The starting design is an antibody Fv modelled against an HD domain-containing protein from Paenibacillus. Nothing here was measured: structures and binding effects alike are computational predictions.

Target sequence: MGIHTYFQSLTDLERIIRCPGKFRQLREGKDDSVEGKILEVADKLDQIYEAFTELQLGNTEKEFVVMYRNALIKIKGIKLHCVDYFLQHILPDIVNEGSRSPIDIEKITNEALAS

Starting design: VH: QVQLVQSGAEVKKPGSSVKVSCKASGYTLKYYALHWVRQAPGQGLEWIGYIYALIDREEYNQKFKDKATITADESTNTAYMELSSLRSEDTAVYYCARVKGALAYWGQGTLVTVSS VL: DIQMTQSPSTLSASVGDRVTITCSASSSVFNVHWYQQKPGKAPKLLIYTTSKLYSGVPARFSGSGSGTEFTLTISSLQPDDFATYYCHQVFYYPTTFGQGTKVEVK

The predicted pose of the binder on its target:
Amino acid sequence: MGIHTYFQSLTDLERIIRCPGKFRQLREGKDDSVEGKILEVADKLDQIYEAFTELQLGNTEKEFVVMYRNALIKIKGIKLHCVDYFLQHILPDIVNEGSRSPIDIEKITNEALAS
Amino acid sequence: QVQLVQSGAEVKKPGSSVKVSCKASGYTLKYYALHWVRQAPGQGLEWIGYIYALIDREEYNQKFKDKATITADESTNTAYMELSSLRSEDTAVYYCARVKGALAYWGQGTLVTVSS
Amino acid sequence: DIQMTQSPSTLSASVGDRVTITCSASSSVFNVHWYQQKPGKAPKLLIYTTSKLYSGVPARFSGSGSGTEFTLTISSLQPDDFATYYCHQVFYYPTTFGQGTKVEVK
């Protein structure tokens, strides 16, 4: 079971889709509101998923390593319960799957989380 | 190889404090969240809180926010939980446990007995 | 707070029986984890993410469910399986355990 399937079932993704704010507020994503932070989380989770998929397939292009790393750095700074859930209960499974990749995803992950 | 070894049983008087240690071996403690869970005699499991030192995150069950303080020492690979203002209802076995998806690795437990 | 209610609280069974334990959440949760505990010992992870068998756990253990209703099943009870079982939700804080189900010798 991959990260994509798990994210699609998360209540937090449903909350993001159903944000009560106007479209302009959602599109800007700049404010410190819970809704704005949830949108940023969804965006970063999408980036992690895309980059992880490429890295797991053995794509060594530095843009995917950078995308993966930067998305992790960004998401760890967001103080929301859905991020805590991801970091504790989803990310370890992602890293374990990545242990079969020719790229050391565990090392990249730990370095990103440590920055 | 992953092992969590906790400090020994404590007998304390009401009003005092206790600090329970949880030494990790077989992994670097800061890379995974470490939780504390308690179990009063004959009772079920109750979550206290966690620390995830790598990312400077922690959360407490609101019930224990003014009771428990969770810390970690990277240099000794050891987590600590301090319980303050002890009362008889704080008598329990206290466990540390490491997350790997779920609470996969548990310490052996530390019995804290609070009696006059 | 999410209340996790296990049923039954105590279950008497014989070796070879099929055992089913239910865990009901007061609001929808994504997953539960299941733990086994024997007297004087720390809990032991059995099933994580509702249905995934943890490493080293016998295949007679299985889990299922979604939303508010989850089950742990032991297909053919063995002597080593007499213990107390807990479900656990970790999506909402505080994370909460069920009150436990003791499986004992009939």
């Amino acid at each position: 079971m991959g990260i994509h399937t798990y994210f699609q079932s998360l209540t937090d993704l449903e909350r993001i889709i159903r944000c009560p704010g106007k479209f302009r507020q959602l599109r800007e994503g700049k404010d410190d509101s819970v809704e704005g932070k949830i949108l940023e989380v969804a965006d970063k989770l999408d980036q992690i998923y895309e980059a992880f998929t490429e890295l797991q397939l053995g794509n060594t292009e530095k843009e995917f390593v950078v995308m993966y790393r930067n998305a992790l750095i960004k998401i760890k700074g967001i103080k929301l319960h859905c991020v805590d859930y991801f970091l504790q209960h989803i990310l370890p499974d992602i890293v374990n799957e990545g242990s079969r990749s020719p790229i050391d995803i565990e090392k990249i992950t730990n370095e990103a989380l440590a920055s | 190889q992953v092992q969590l070894v906790q400090s020994g049983a404590e007998v304390k008087k009401p009003g005092s404090s206790v600090k329970v240690s949880c030494k990790a071996s077989g992994y670097t403690l800061k890379y995974y969240a470490l939780h504390w869970v308690r179990q009063a005699p004959g009772q079920g499991l109750e979550w206290i809180g966690y620390i995830y030192a790598l990312i400077d995150r922690e959360e407490y069950n609101q019930k224990f926010k003014d009771k428990a303080t969770i810390t970690a020492d990277e240099s000794t690979n050891t987590a600590y939980m301090e319980l303050s203002s002890l009362r008889s209802e704080d008598t329990a076995v206290y466990y540390c446990a490491r997350v790997k998806g779920a609470l996969a690795y548990w310490g052996q437990g530390t019995l804290v007995t609070v009696s006059s | 707070d999410i209340q996790m209610t296990q049923s039954p609280s105590t279950l008497s069974a014989s070796v070879g029986d099929r055992v089913t334990i239910t865990c009901s959440a007061s609001s929808s949760v994504f997953n539960v984890h299941w733990y086994q505990q024997k007297p004087g010992k720390a809990p032991k992870l059995l099933i994580y993410t509702t249905s995934k068998l943890y490493s080293g756990v016998p295949a007679r253990f299985s889990g299922s469910g979604s939303g508010t209703e989850f089950t742990l099943t032991i297909s053919s009870l063995q002597p080593d399986d007499f213990a107390t079982y807990y479900c656990h939700q970790v999506f909402y804080y505080p994370t909460t355990f069920g009150q436990g189900t003791k499986v004992e010798v009939k």

Numbering runs sequentially along each chain. Binder residues are labelled heavy or light, and all others belong to the target.

The Fv sits over a helical stretch from target H81 to H89. Heavy H35, heavy Y50 and light Y93 hydrogen-bond to target Q88. Heavy Y50 also bonds to target D84, which forms a salt bridge with heavy R57. At the edges, heavy L54 and I55 cover target L113, and light F30 rests against target S9.

## Candidate 1: heavy H35Q + I55W

The heavy H35Q + I55W form is predicted to grip the target far less tightly than the start. No reliable pose emerges. Glutamine may miss the histidine's bond to target Q88, or tryptophan may crowd target K76 and L113, where the CDR-H2 isoleucine sat.

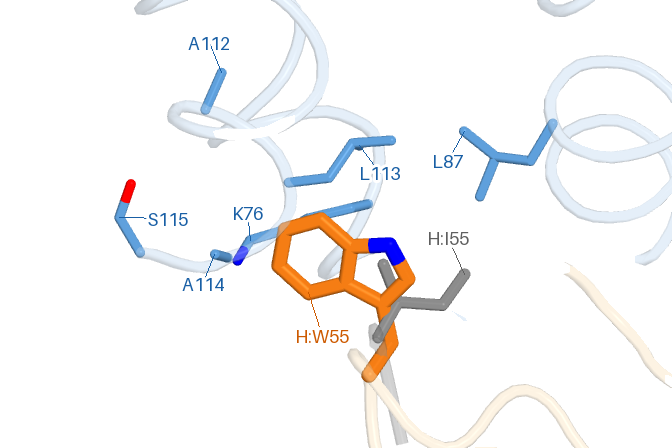
Heavy I55W overlaid on the earlier pose near target K76, L87 and L113, with the old side chain gray, the new one orange and target residues blue. Dashes in these pictures mark polar contacts in a single prediction; the text follows the consensus of the predictions, so the two can differ.

## Candidate 2: heavy Y50A + light Y93G

For heavy Y50A + light Y93G, the computed binding is much weaker, and the model cannot settle on a pose. Both tyrosines contact target D84 and Q88. Removing their rings and hydroxyls plausibly empties the center of the interface.

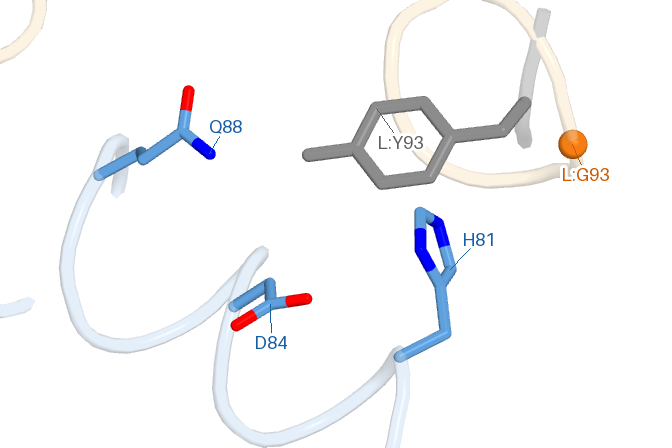
Light Y93G with target H81, D84 and Q88.

## Candidate 3: light F30Y + Y93L

Following light F30Y + Y93L, the complex shows impaired predicted binding. The first mutation adds a hydroxyl beside target S9, and the second removes the one that bonds to target Q88. With the pose uncertain, either could be responsible.

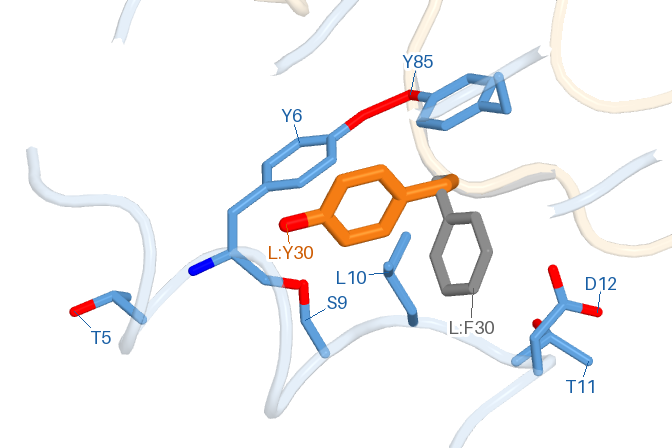
Light F30Y overlaid on the earlier pose near target S9, D12 and Y85.

## Candidate 4: heavy Y50R + light N31E

Put simply, heavy Y50R + light N31E is expected to make the binder stick far less tightly. No dependable pose results. Arginine might seem suited to target D84, but probably cannot reproduce the tyrosine's fit against target Q88. The glutamate also adds charge where light N31 grazed target Y85.

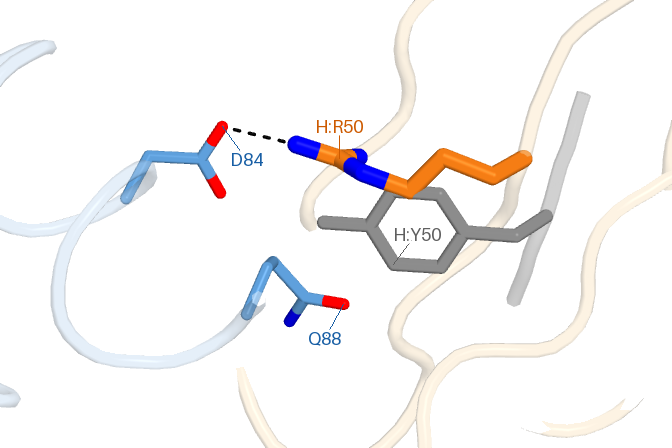
Heavy Y50R with target D84 and Q88.

## Candidate 5: heavy Y50R + light F30P

Per the model, heavy Y50R + light F30P probably lowers affinity sharply, leaving the pose unresolved. A second large drop with heavy Y50R casts suspicion on it, although proline also removes the ring touching target S9 and may distort CDR-L1.

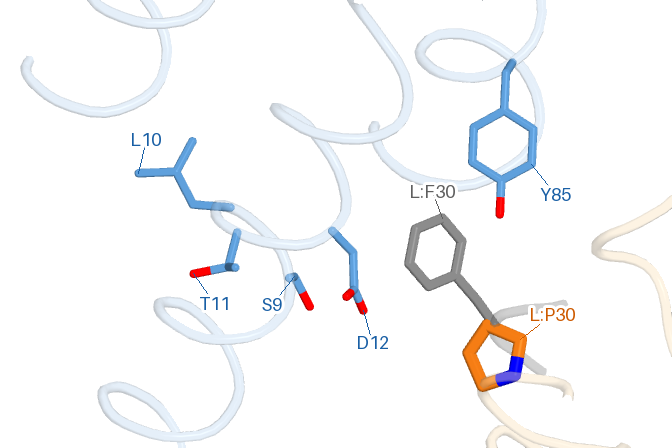
Light F30P near target S9, D12 and Y85.

## Candidate 6: heavy V99L + light V90G

The heavy V99L + light V90G form has a much looser predicted grip and no trustworthy pose. These CDR3 valines lie against target Q88 and H89, respectively. Leucine may crowd one spot, while glycine may leave a gap and a more flexible loop at the other.

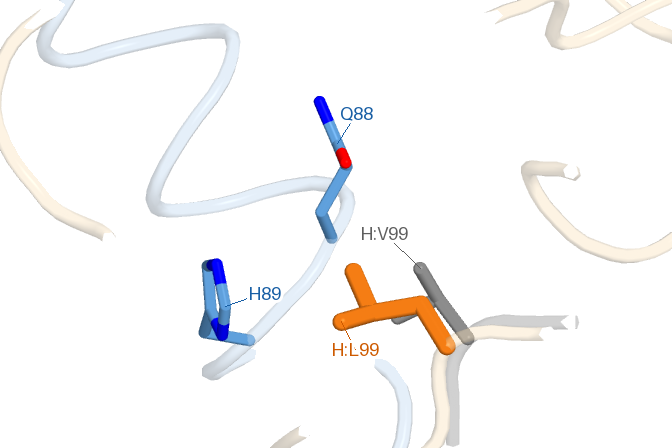
Heavy V99L with target Q88 and H89.

## Candidate 7: light N31F + Y93N

Light N31F + Y93N is computed to weaken binding greatly, again without a clear pose. Asparagine can hydrogen-bond, but is probably too short to replace the tyrosine across target H81, D84 and Q88. The added bulk near target Y85 may also contribute.

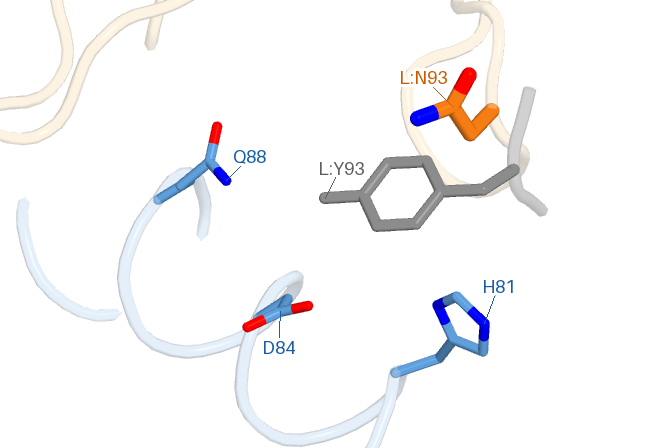
Light Y93N with target H81, D84 and Q88.

## Candidate 8: light F30E

Following light F30E, predicted binding is about unchanged. The position trades its contact with target S9 for salt bridges to target R15 and R18, while heavy Y52 loses its packing against target L87. Exposed salt bridges often gain little over hydration, which may explain the tie. The start remains the working design.

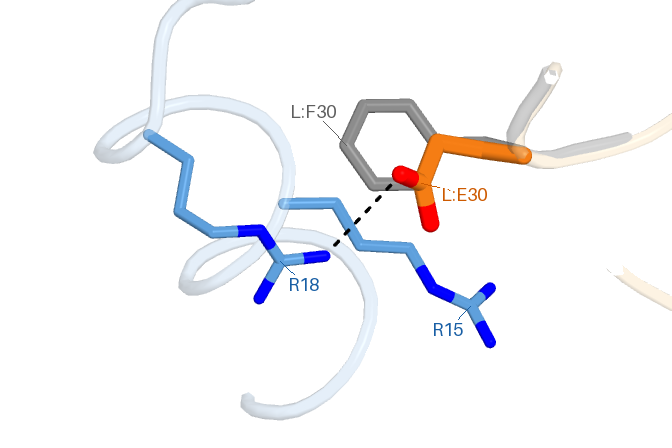
Light F30E with target R15 and R18, the old binder overlaid on the new pose.

## Candidate 9: heavy I55V

Heavy I55V makes the binder stick more tightly in the prediction. Valine keeps the contacts with target K76 and L113, adds target L87, and bonds through the backbone to target K79. Heavy D56 gains a backbone hydrogen bond to target K79 and heavy G101 one to target Q88, though light Y93 loses its bond to target Q88. The shorter side chain may let CDR-H2 seat more closely. This becomes the working design.

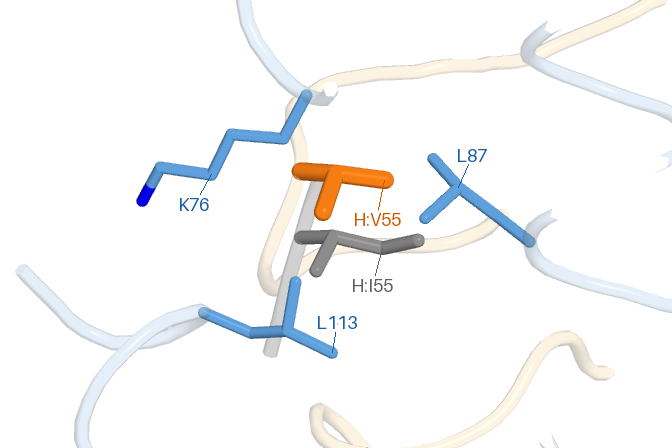
Heavy I55V with target K76, L87 and L113.

## Candidate 10: heavy A53P

Per the model, heavy A53P probably leaves affinity about where it is. Neither residue makes lasting contact with the target, and CDR-H2 apparently tolerates proline here. The mutation is not kept.

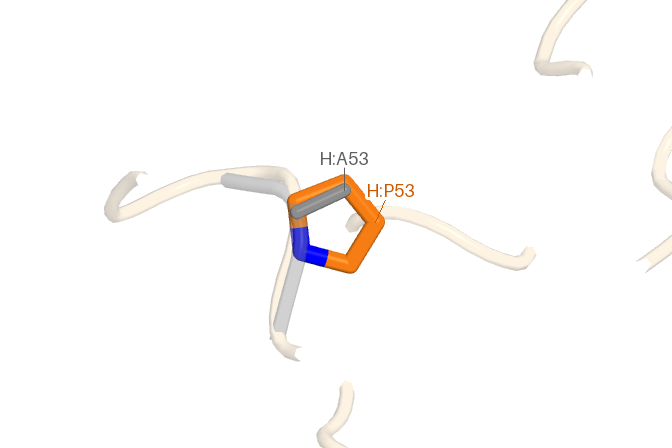
Heavy A53P, with no target residue near enough to show.

## Candidate 11: heavy A104G + light N31P

The heavy A104G + light N31P form is predicted to grip more tightly than the working design. Proline lies against target Y85, which asparagine only brushed, and its nonpolar ring plausibly suits that aromatic surface. Heavy position 104 stays clear of the target, so any effect is presumably indirect.

Heavy Y52 gains a hydrogen bond to the backbone of target L87, light V90 gains a backbone bond to target H81, and heavy V99 moves from target Q88 to H89. Heavy D56 loses its bond to target K79, and heavy R57 its contact with target V83. Credit cannot be divided, and both mutations join the working design.

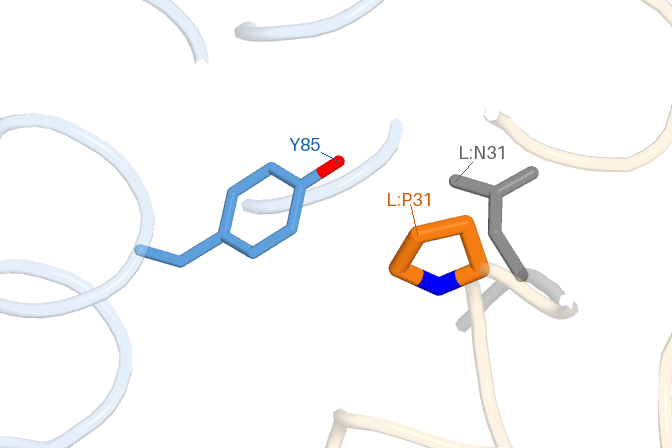
Light N31P with target Y85, the old binder overlaid on the new pose.

## Candidate 12: light F91L + Y93L

Light F91L + Y93L weakens computed binding and shifts the pose. In the working design, light F91 meets target C19 and P20 and makes a backbone bond to target H81, but leucine holds no lasting contact. Light L93 still touches target H81 but loses the tyrosine's packing and hydrogen bond with target D84. Heavy Y31, heavy Y52 and light F30 also lose contacts, suggesting that one or both CDR-L3 rings help orient the Fv.

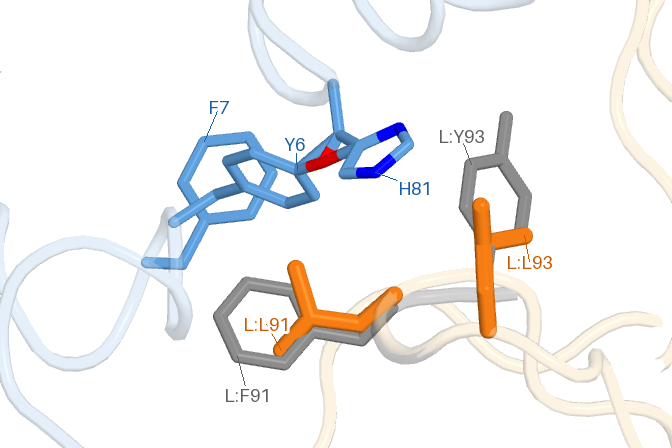
Light F91L + Y93L near target Y6, F7 and H81, the old binder overlaid on the new pose.

## Candidate 13: heavy Y50D

Following heavy Y50D, the complex shows severely impaired predicted binding and no settled pose. Here the position is tested alone. Aspartate brings negative charge near target D84, but since the alanine and arginine candidates also fall sharply, the likely common cause is losing the tyrosine's ring and its bonds to target D84 and Q88.

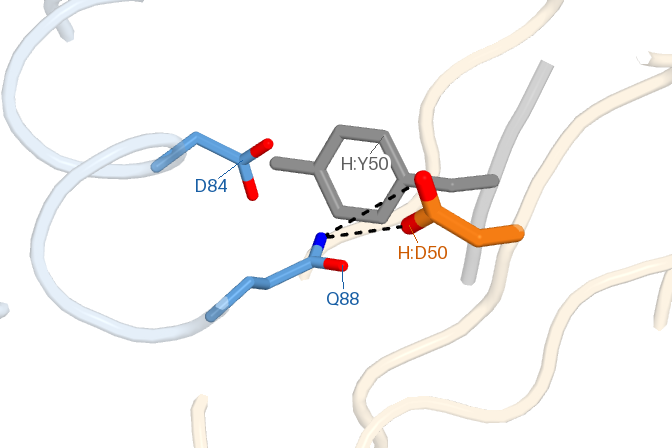
Heavy Y50D with target D84 and Q88.

## Candidate 14: heavy Y52I + light V29E

Heavy Y52I + light V29E is expected to make the binder stick less tightly. Heavy Y52 lay against target L87 and Q88, and light V29 skimmed target C19. The Fv now adopts a different pose, with isoleucine at target G58 and P102 and glutamate at target Y49 and I90. Losing the tyrosine's bond to the backbone of target L87 may favor the move, but neither mutation is isolated.

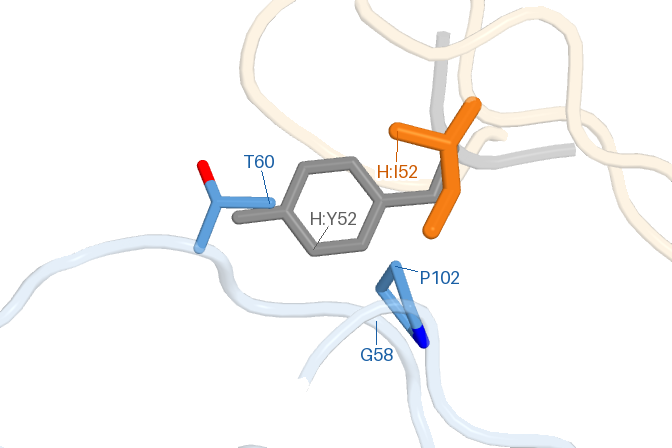
Heavy Y52I with target G58, T60 and P102, the old binder overlaid on the new pose.

## Candidate 15: light Y93Q

Per the model, light Y93Q probably lowers affinity greatly. Glutamine hydrogen-bonds to target H81 but gives up target D84. The pose shifts, and heavy Y31 and Y52 lose their hold on target N110 and L87, despite new contacts from heavy D56, V99 and G101. Since the leucine candidates also decline, neither polarity nor hydrophobicity alone seems to replace this tyrosine.

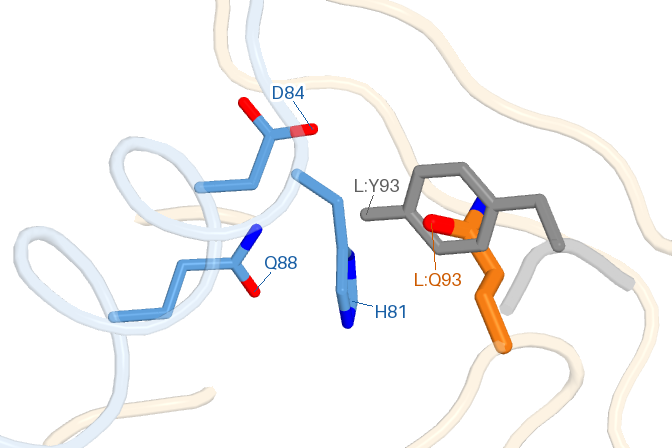
Light Y93Q with target H81, D84 and Q88.

## Candidate 16: heavy D56G + light V90P

The heavy D56G + light V90P form is predicted to grip more tightly. Glycine drops a marginal contact with target K79. Proline keeps the valine's contact with target Y85 but not its backbone bond to target H81. Neighboring light F91 also loses its bond to target H81, yet now nestles against target H81, C82 and Y85. Proline may shape CDR-L3 for this packing, and glycine may relax CDR-H2, though their contributions are not separated. Both are kept.

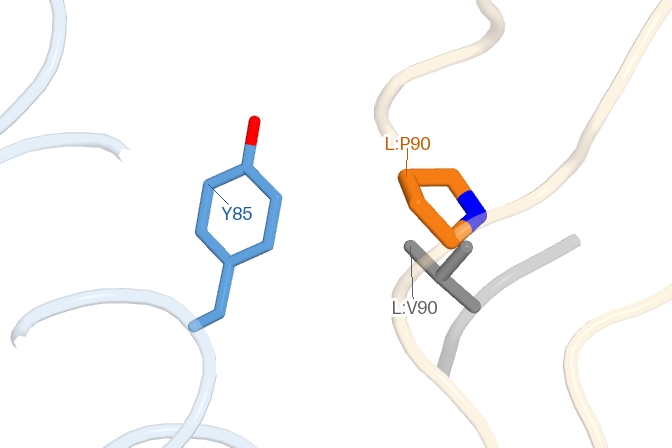
Light V90P with target Y85.

## What the target wants

The best design is candidate 16, carrying heavy I55V + D56G + A104G and light N31P + V90P. Its predicted binding is far better than the start's, with moderate confidence in the interface.

Final design: VH: QVQLVQSGAEVKKPGSSVKVSCKASGYTLKYYALHWVRQAPGQGLEWIGYIYALVGREEYNQKFKDKATITADESTNTAYMELSSLRSEDTAVYYCARVKGALGYWGQGTLVTVSS VL: DIQMTQSPSTLSASVGDRVTITCSASSSVFPVHWYQQKPGKAPKLLIYTTSKLYSGVPARFSGSGSGTEFTLTISSLQPDDFATYYCHQPFYYPTTFGQGTKVEVK

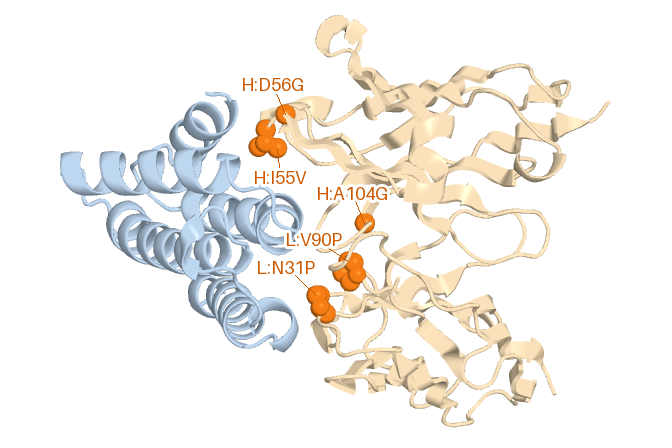
The final complex, with the target pale blue, the binder pale orange and side chains that differ from the start as orange spheres.

The predictions favor a binder centered on target D84 and Q88. Tyrosines at heavy 50 and light 93 have the strongest support, each supplying both a ring and a hydroxyl. Around them, the model places heavy H35 on target Q88, heavy R57 on target D84 and heavy Y52 on target L87, although none is tested alone.

Nonpolar rings appear to suit target Y85, with prolines at light 31 and 90 and phenylalanine at light 91. Near target L113, valine is favored over isoleucine at heavy 55. Light 30 tolerates glutamate and heavy 53 tolerates proline, without predicted gain.

The predictions argue against replacing either central tyrosine, even with a residue of complementary charge or one that can hydrogen-bond. More tentatively, since the evidence comes from paired mutations, they discourage added bulk at heavy 55 or 99 and glycine at light 90.